Interviewer: The target is ER membrane protein complex subunit 2 from Rotaria sp. Silwood1, possibly a single domain of it. The site spans helices and adjoining loops, and the binder is a nanobody, with each chain numbered sequentially.

Target: MQSTIEKLREYCETDYRSLHEVIKLWTNVLSKCDLSILGDEKWSVLEQVFKSSLLCSNSYIARECLQQLNKYFSKTSPASITLNTMYFEFIGEFDKAKQIISTLLNDNETDDI

Starting nanobody: QVQLVESGGGLVQAGDSLRLSCAASGRTQHLYSMGWFRQAPGKERERVASIRTSDGSTDYADSVKGRFTISRDNAKRTLYLQMNTLKPEDTAVYYCAAEIVADYYYWGQGTQVTVSS

Modelled complex:
């Protein structure tokens, strides 16, 4: 677990060419573990894997990560809005993606959330 | 887009059975789960039963376990809720729901179920 996390931190800093390795670490190690022991870093790991999975066109892993992210973060948070917009655009639900992102871009924020 | 149309609601007596149906159409390939929710007057909508699309695993609210059974027919793209031993507290509008990812649903219009004593 600890050595896997250190590899993920390194990949996050290097470039996109590590995307396949991030997916391998998820598949072989992280998806089988209780990530709660990572504390706040669990969120960063899920986001990293989510983004990597979209770039690798792996909608299954992307959805599994987003399931967990959505349970922990407010739907109105900018991070949650961004991640869900990316996912709905990826799967071709463009009207839904527009609805989601509009809550971030509206001048009138009194009715969001 | 996903369209959901419920049917099978009605007025019944306590102890009776009903079977609800939900026809799904549109882009259903990305659904994570399908399920039934219900809302009684003055109460919040609550989950009744769900079925995960990937493996068919089911989950039920405690109040309906042993009495309600969720199932689906993938060929007909139809979700069912068999409701046995109905009680007056089961009275509600029942909604078919399709989950894309946590907290993001498509909803049907609802069908009324009324159970008289």
């Amino acid at each position: 677990m600890q050595s896997t996390i250190e590899k993920l931190r390194e990949y996050c800093e290097t470039d996109y060419r590590s995307l396949h390795e991030v997916i391998k670490l998820w598949t072989n190690v992280l998806s089988k573990c209780d990530l709660s022991i990572l504390g706040d870093e669990k969120w960063s790991v899920l986001e990293q894997v989510f983004k990597s999975s979209l770039l690798c066109s792996n909608s299954y892993i992307a959805r599994e990560c987003l399931q967990q992210l959505n349970k922990y973060f407010s739907k109105t948070s900018p991070a949650s809005i961004t991640l869900n917009t990316m996912y709905f655009e990826f799967i071709g639900e463009f009207d839904k993606a527009k609805q989601i992102i509009s809550t971030l871009l509206n001048d009138n924020e009194t009715d969001d959330i | 887009q996903v369209q959901l149309v419920e049917s099978g609601g009605g007025l019944v007596q306590a102890g009776d059975s009903l079977r609800l149906s939900c026809a799904a159409s549109g882009r259903t390939q990305h659904l994570y789960s399908m399920g039934w929710f219900r809302q009684a007057p003055g109460k919040e909508r609550e989950r009744v039963a769900s079925i995960r699309t990937s493996d068919g695993s089911t989950d039920y609210a405690d109040s309906v376990k042993g009495r309600f059974t969720i199932s689906r027919d993938n060929a007909k793209r139809t979700l069912y809720l068999q409701m046995n031993t109905l009680k007056p507290e089961d009275t509600a509008v029942y909604y078919c729901a399709a989950e894309i990812v946590a907290d993001y649903y498509y909803w049907g219009q609802g069908t009324q179920v009324t159970v008289s004593s």

How do they meet?

Designer: Every structure and binding effect here is computed, not measured. The nanobody's CDR3 loop lies across a hydrophobic patch around target L66 and F88, bordered by polar Q67, N70 and K75. Its CDR1 loop reaches target R63, I91 and E93.

Interviewer: In CDR3, binder I100 rests on target F88, and D103 touches target K75, hydrogen-bonding through its backbone. How does I100→K with D103→A compare with the start?

Designer: Its predicted affinity falls short, and no reliable pose emerges. A charge beside target F88 may be costly, but the substitutions cannot be judged separately.

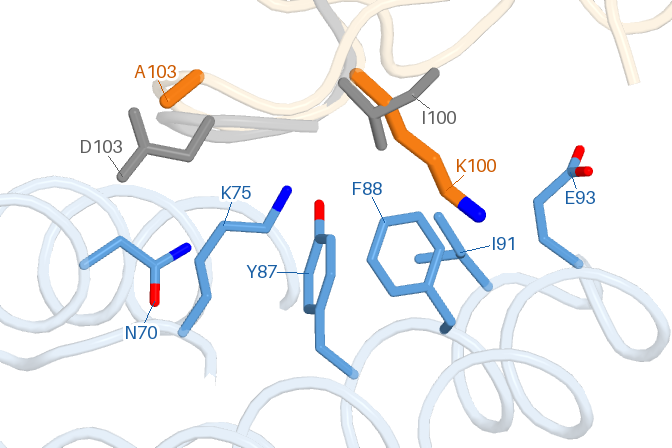
I100→K and D103→A overlaid on the earlier pose near target K75 and F88, with old side chains gray, new ones orange and target residues blue. In every panel, a dashed line is a polar contact in that particular model; the discussion ignores those that don't recur across predictions.

Interviewer: Binder Y32 in CDR1 touches target R63 and Q67, while Y104 in CDR3 sits among target K75, N84, F88 and I100. Good or bad for binding: Y32→Q with Y104→Q?

Designer: Very bad, by prediction, with no dependable placement. Glutamine probably cannot replace the broad packing surface of one or both rings.

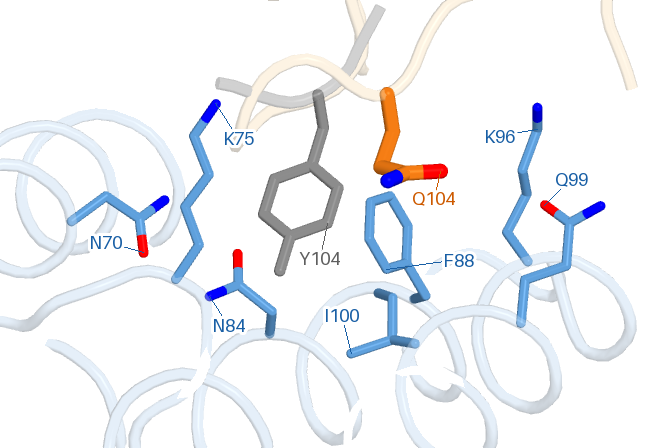
Y104→Q beside target K75, N84, F88 and I100.

Interviewer: Binder A102 touches target Q67, and its backbone bonds to Q67 and N70. Is A102→P, with Y104→V beside target F88, positive, negative or null?

Designer: Strongly negative for predicted affinity, and the pose is uncertain. Proline lacks a backbone hydrogen donor and valine is short, so either could be responsible.

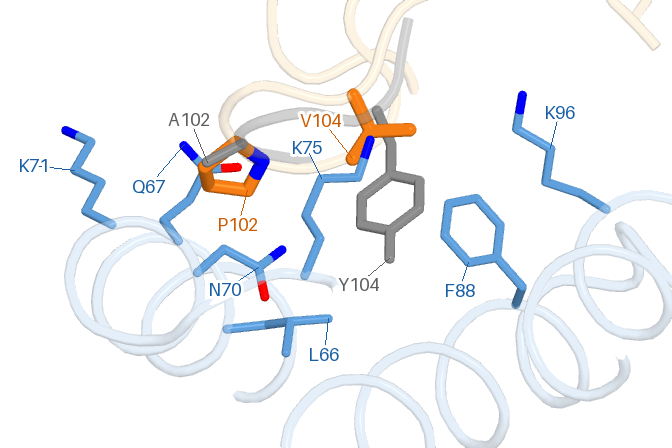
A102→P and Y104→V overlaid on the earlier pose near target Q67, N70 and F88.

Interviewer: Y104→F removes just the hydroxyl from the ring against target N84 and F88. What does it do to the complex?

Designer: It is predicted to weaken it. Without a trustworthy pose, the contacts cannot say why. The start remains the best design so far.

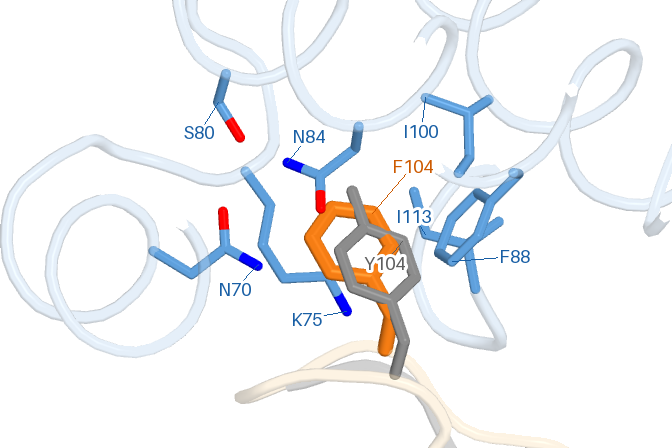
Y104→F among target K75, S80, N84 and F88.

Interviewer: How would you describe the impact of A102→Y, enlarging the alanine beside target Q67 and N70?

Designer: Strongly positive for predicted binding, and it is carried forward. Y102 keeps the backbone bonds and lies along target Q67, N70 and K71, probably covering surface that alanine leaves bare. Binder V101 gains contact with target Y87 and D103 forms a salt bridge with target K75, although binder L31 loses its bond to target R63.

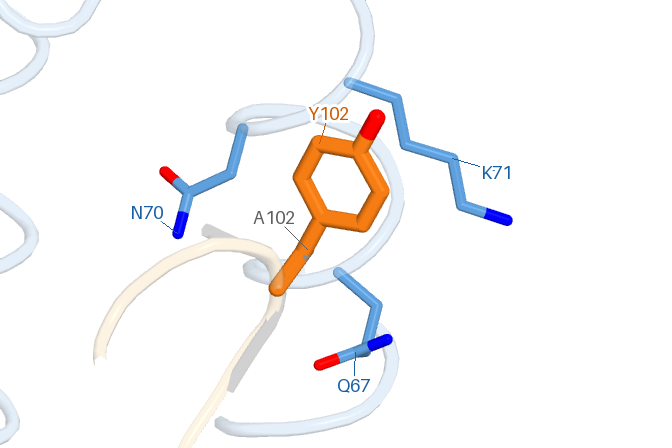
A102→Y beside target Q67, N70 and K71.

Interviewer: Y102→I with Y104→V replaces that new ring and the one against target F88. Is this variant predicted to strengthen or weaken binding?

Designer: To weaken it greatly, leaving no clear pose. These short, branched side chains may lack the necessary reach, though their individual effects are unknown.

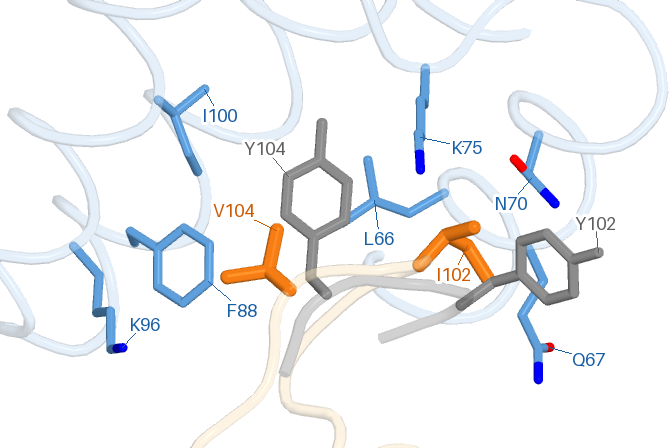
Y102→I and Y104→V near target Q67, N70, K75 and F88.

Interviewer: With Y102 in place, binder Y104 still touches target K75, N84, F88 and I100. How does Y104→F compare with the best design so far?

Designer: Its predicted affinity is lower. Phenylalanine keeps those neighbors and also meets target N70 and I113, but binder D103 loses its salt bridge to target K75, which may contribute.

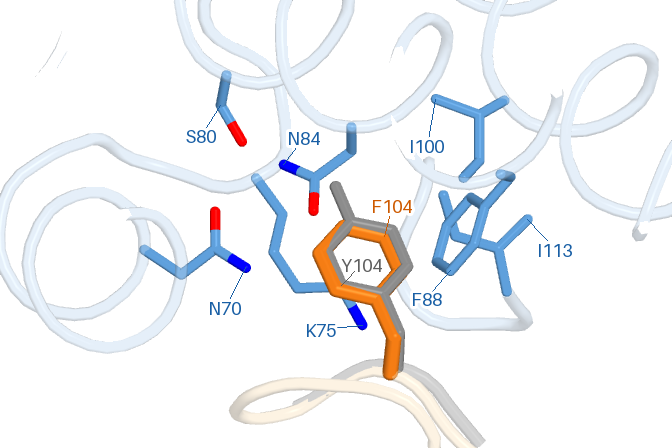
Y104→F among target N70, K75, F88 and I113.

Interviewer: Binder V101 nestles against target R63, L66, Q67, Y87 and F88. Good or bad for binding: V101→I?

Designer: Bad, according to the prediction. Isoleucine adds a carbon yet touches the same residues, so the contacts leave the decline unexplained.

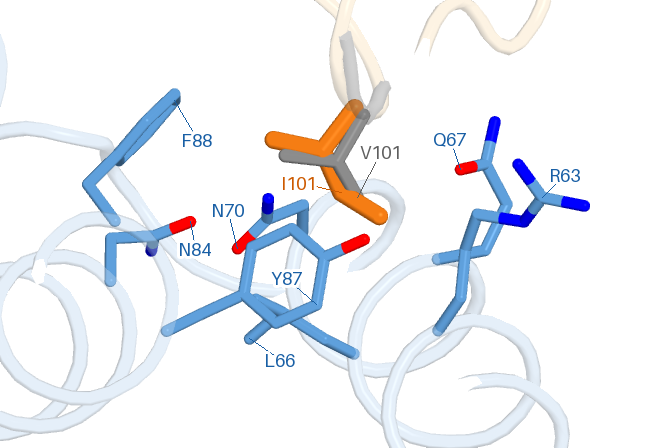
V101→I near target L66, Y87 and F88.

Interviewer: Y104→L puts an aliphatic side chain where the ring meets target F88 and I100. Is the effect positive, negative or null?

Designer: Strongly negative for computed affinity, with no convincing pose. As a lone substitution, it suggests that hydrophobicity is insufficient here and that a ring's size and flatness matter.

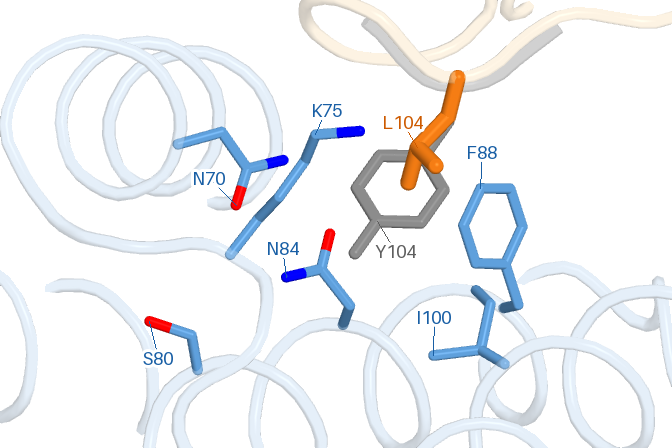
Y104→L beside target N84, F88 and I100.

Interviewer: In CDR1, binder R27 bonds to the backbone of target I91 and forms a salt bridge with target E93. What does R27→H do to the complex's strength?

Designer: Nothing notable in the prediction, so arginine stays. Histidine trades those interactions for a hydrogen bond to target E93, suggesting that a polar partner suffices.

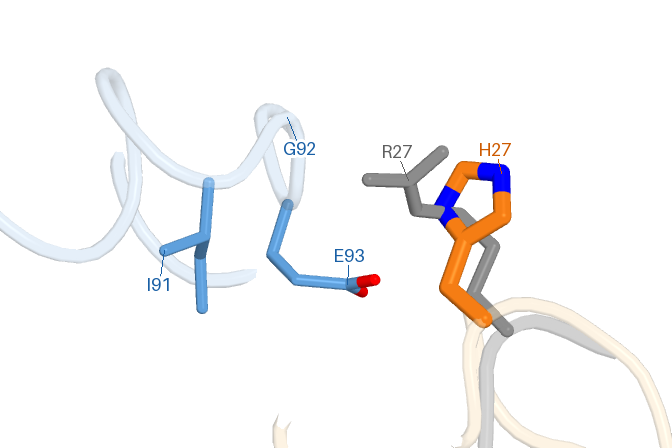
R27→H beside target I91, G92 and E93.

Interviewer: How would you describe the impact of R27→L with D103→Y, replacing the binder's salt-bridge partners for target E93 and K75?

Designer: Very negative for expected binding, and the placement is unresolved. Losing both charge pairings may hurt, as may tyrosine's bulk.

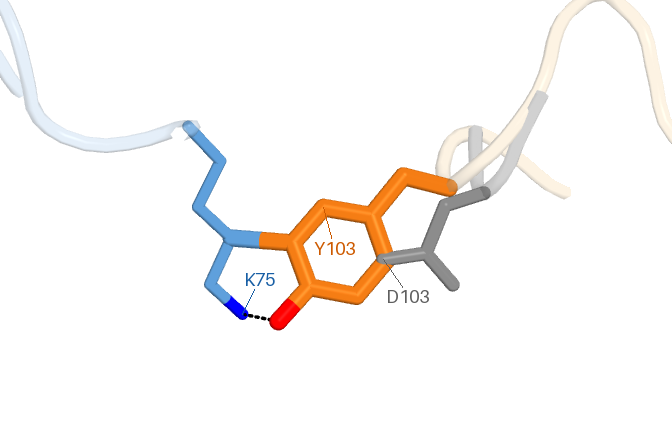
D103→Y beside target K75.

Interviewer: Binder Y102 lies along target Q67, N70 and K71. Is Y102→R predicted to strengthen or weaken binding?

Designer: Neither; predicted binding stays about the same, and tyrosine is retained. Arginine keeps the same backbone bonds and neighbors, so its long chain can apparently stand in for the ring. Binder Y106 gains contact with target K96, while V101 leaves target Y87 and D103 loses its salt bridge.

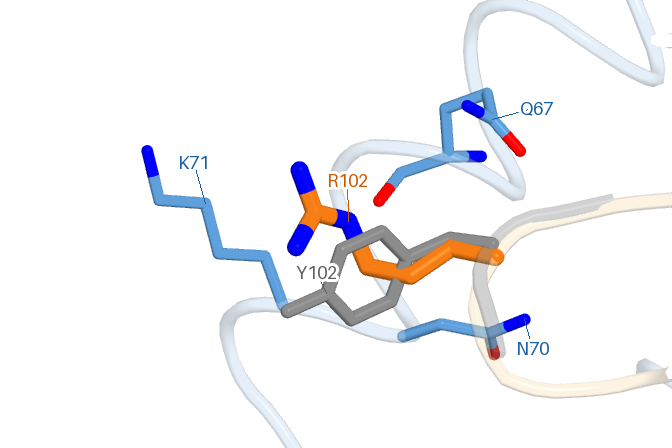
Y102→R along target Q67, N70 and K71.

Interviewer: In CDR1, binder H30 touches target I91 and bonds through its backbone to target R63, while Y32 leans on target R63 and Q67. How does H30→I with Y32→N compare with the best design so far?

Designer: It outperforms it in predicted affinity, and both substitutions are kept. I30 rests against target E93, while N32 only grazes target R63 and Q67. Binder R27, Y104 and Y106 gain packing with target E93, N70 and K96 respectively, and V101 leaves target R63. The benefit may come from the interface resettling, and neither substitution can claim it alone.

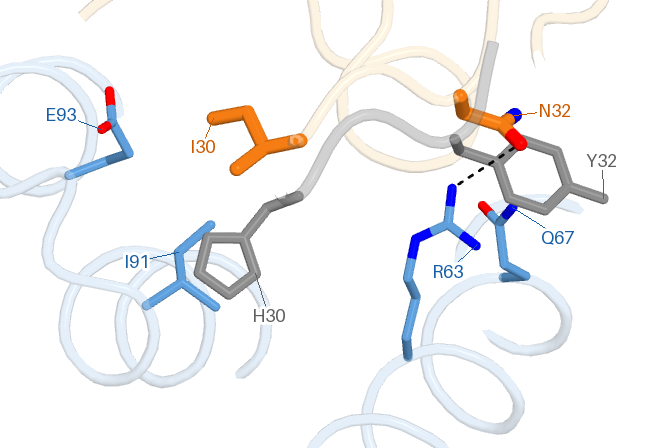
H30→I and Y32→N near target R63, Q67, I91 and E93.

Interviewer: Binder Y104 now touches target N70, K75, N84, F88, I100 and I113, and hydrogen-bonds to N84. Good or bad in this setting: Y104→F?

Designer: Good for predicted binding, so it is carried forward. The ring keeps its neighbors without the hydrogen bond, and binder framework R45 gains a bond to the backbone of target D111. This substitution hurts in the earlier backgrounds, so the altered CDR1 may seat the nanobody in a way that better suits phenylalanine.

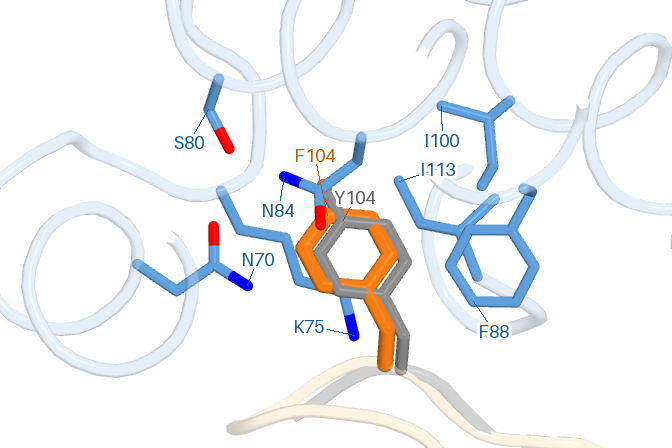
Y104→F among target N84, F88, I100 and I113.

Interviewer: Binder V101 now touches target L66, Y87 and F88. Is V101→I positive, negative or null here?

Designer: Essentially null for predicted affinity, so valine stays. Isoleucine also reaches target R63 and Q67, and binder D103 settles against target K75, but R45 loses its bond to target D111. These changes may cancel.

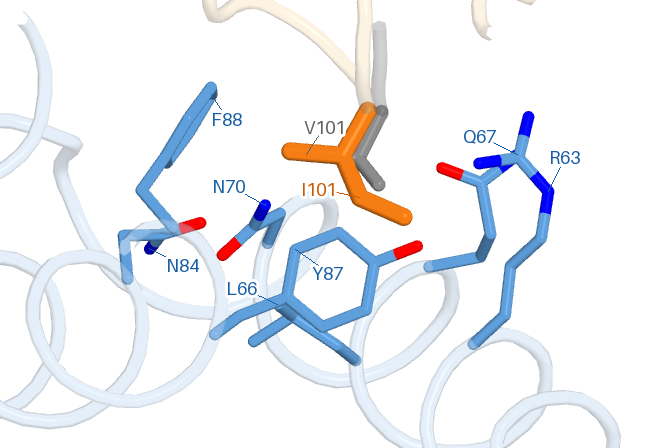
V101→I near target R63, L66, Q67 and Y87.

Interviewer: What does Y102→L with F104→V do to the complex, removing the rings against target K71 and F88?

Designer: It weakens it sharply in the prediction, with no reliable pose. That fits a need for a ring at binder 104, although leucine at 102 may share the blame.

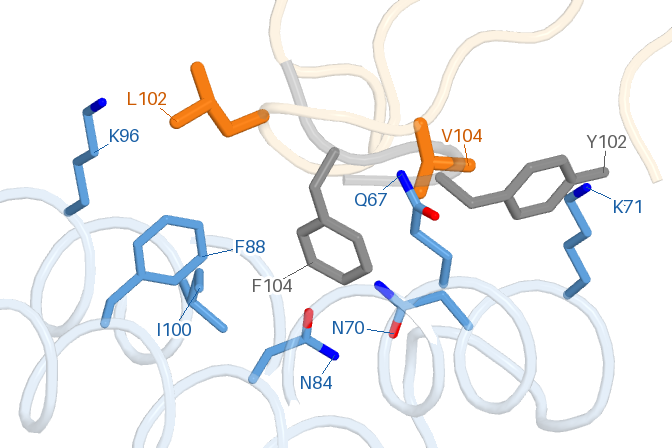
Y102→L and F104→V near target N70, K71 and F88.

Interviewer: Binder I100 touches target F88 and bonds through its backbone to target R63, while Y102 lines target Q67, N70 and K71. How would you describe I100→F with Y102→F?

Designer: Very negative for modelled binding, and its placement is doubtful. A ring at binder 100 might crowd the interface, but the hydroxyl lost at 102 could also matter.

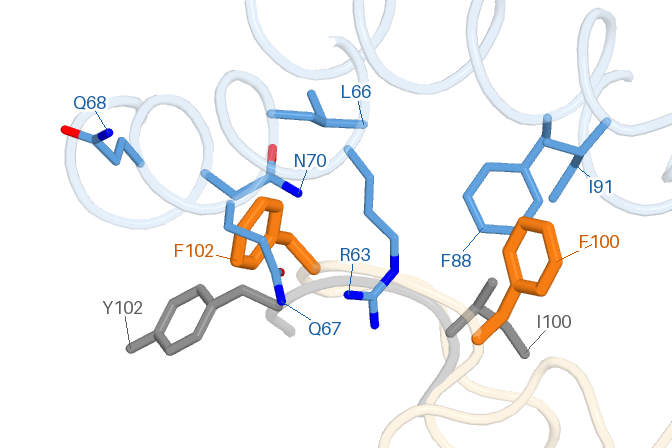
I100→F and Y102→F overlaid on the earlier pose near target R63, Q67 and F88.

Interviewer: Binder Y106 bonds to target E93 and leans on target K96. Is Y106→N, with I100→L beside target F88, predicted to strengthen or weaken binding?

Designer: To weaken it. Leucine preserves isoleucine's contacts, and asparagine still bonds to target E93 but misses K96. The binder's N-terminus rearranges around target E93 and D95, while binder R27 loses its salt bridge and I30 its packing with E93. Those losses plausibly contribute, though neither substitution is isolated.

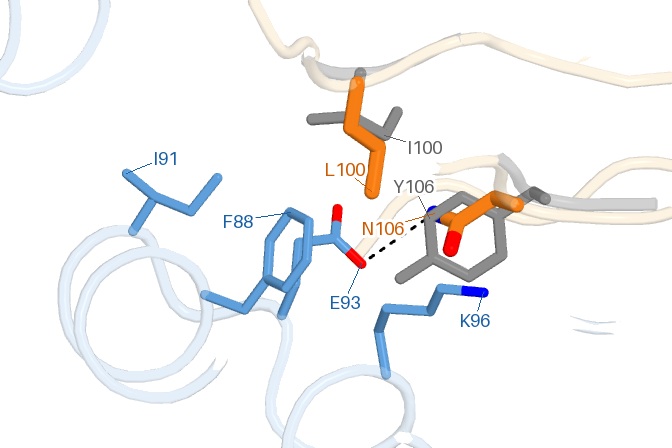
I100→L and Y106→N near target F88, E93 and K96.

Interviewer: Binder S54 in CDR2 makes no lasting contact, and V101 sits against target L66, Y87 and F88. How does S54→R with V101→I compare with the best design so far?

Designer: It matches it closely in predicted affinity and is not kept. Arginine finds no stable partner, and isoleucine again reaches target R63 and Q67, apparently adding little.

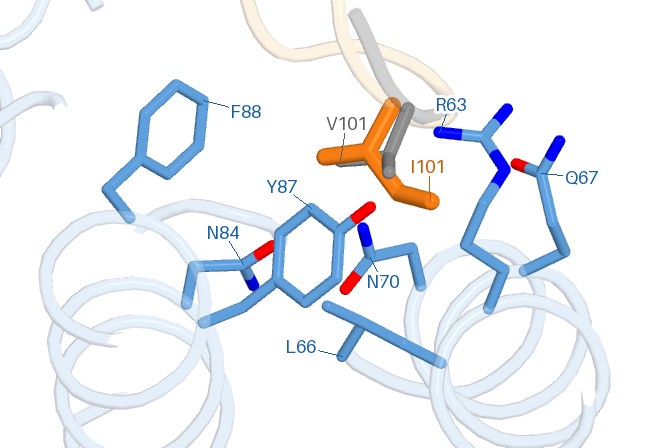
V101→I among target R63, Q67, Y87 and F88.

Interviewer: Which design is best overall?

Designer: The one carrying H30→I, Y32→N, A102→Y and Y104→F. It is predicted to bind far better than the start, with a confidently modelled interface.

Final nanobody: QVQLVESGGGLVQAGDSLRLSCAASGRTQILNSMGWFRQAPGKERERVASIRTSDGSTDYADSVKGRFTISRDNAKRTLYLQMNTLKPEDTAVYYCAAEIVYDFYYWGQGTQVTVSS

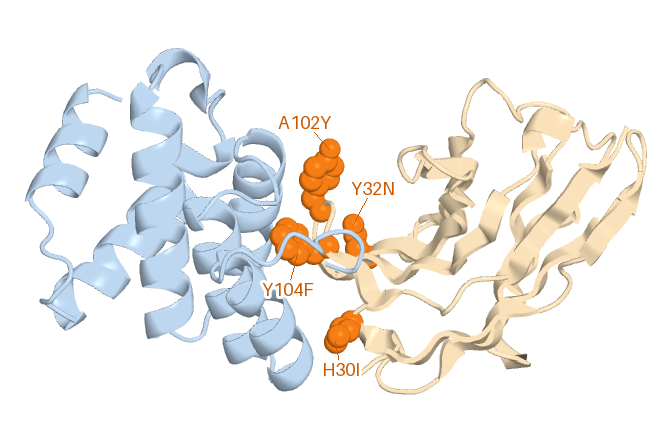
The final complex, with the target pale blue, the binder pale orange and side chains that differ from the start as orange spheres.

Interviewer: What does this target want from a binder?

Designer: The predictions favor an interface centered on CDR3. Aliphatic side chains at binder 100 and 101 cover the patch around target F88, with no gain from enlarging valine to isoleucine. Position 102 suits tyrosine or arginine, long enough to reach target K71 while the backbone bonds to target Q67 and N70. Position 104 favors an aromatic ring, with the choice between tyrosine and phenylalanine depending on the rest of the binder.

Around that core, they favor keeping D103 beside target K75, Y106 against target E93 and K96, a polar partner for E93 at binder 27, and I30 together with N32. They argue against losing the ring at 104 and, less certainly because those substitutions come paired, against charge or extra bulk at binder 100, proline at 102, or removing the charges at 27 and 103 together.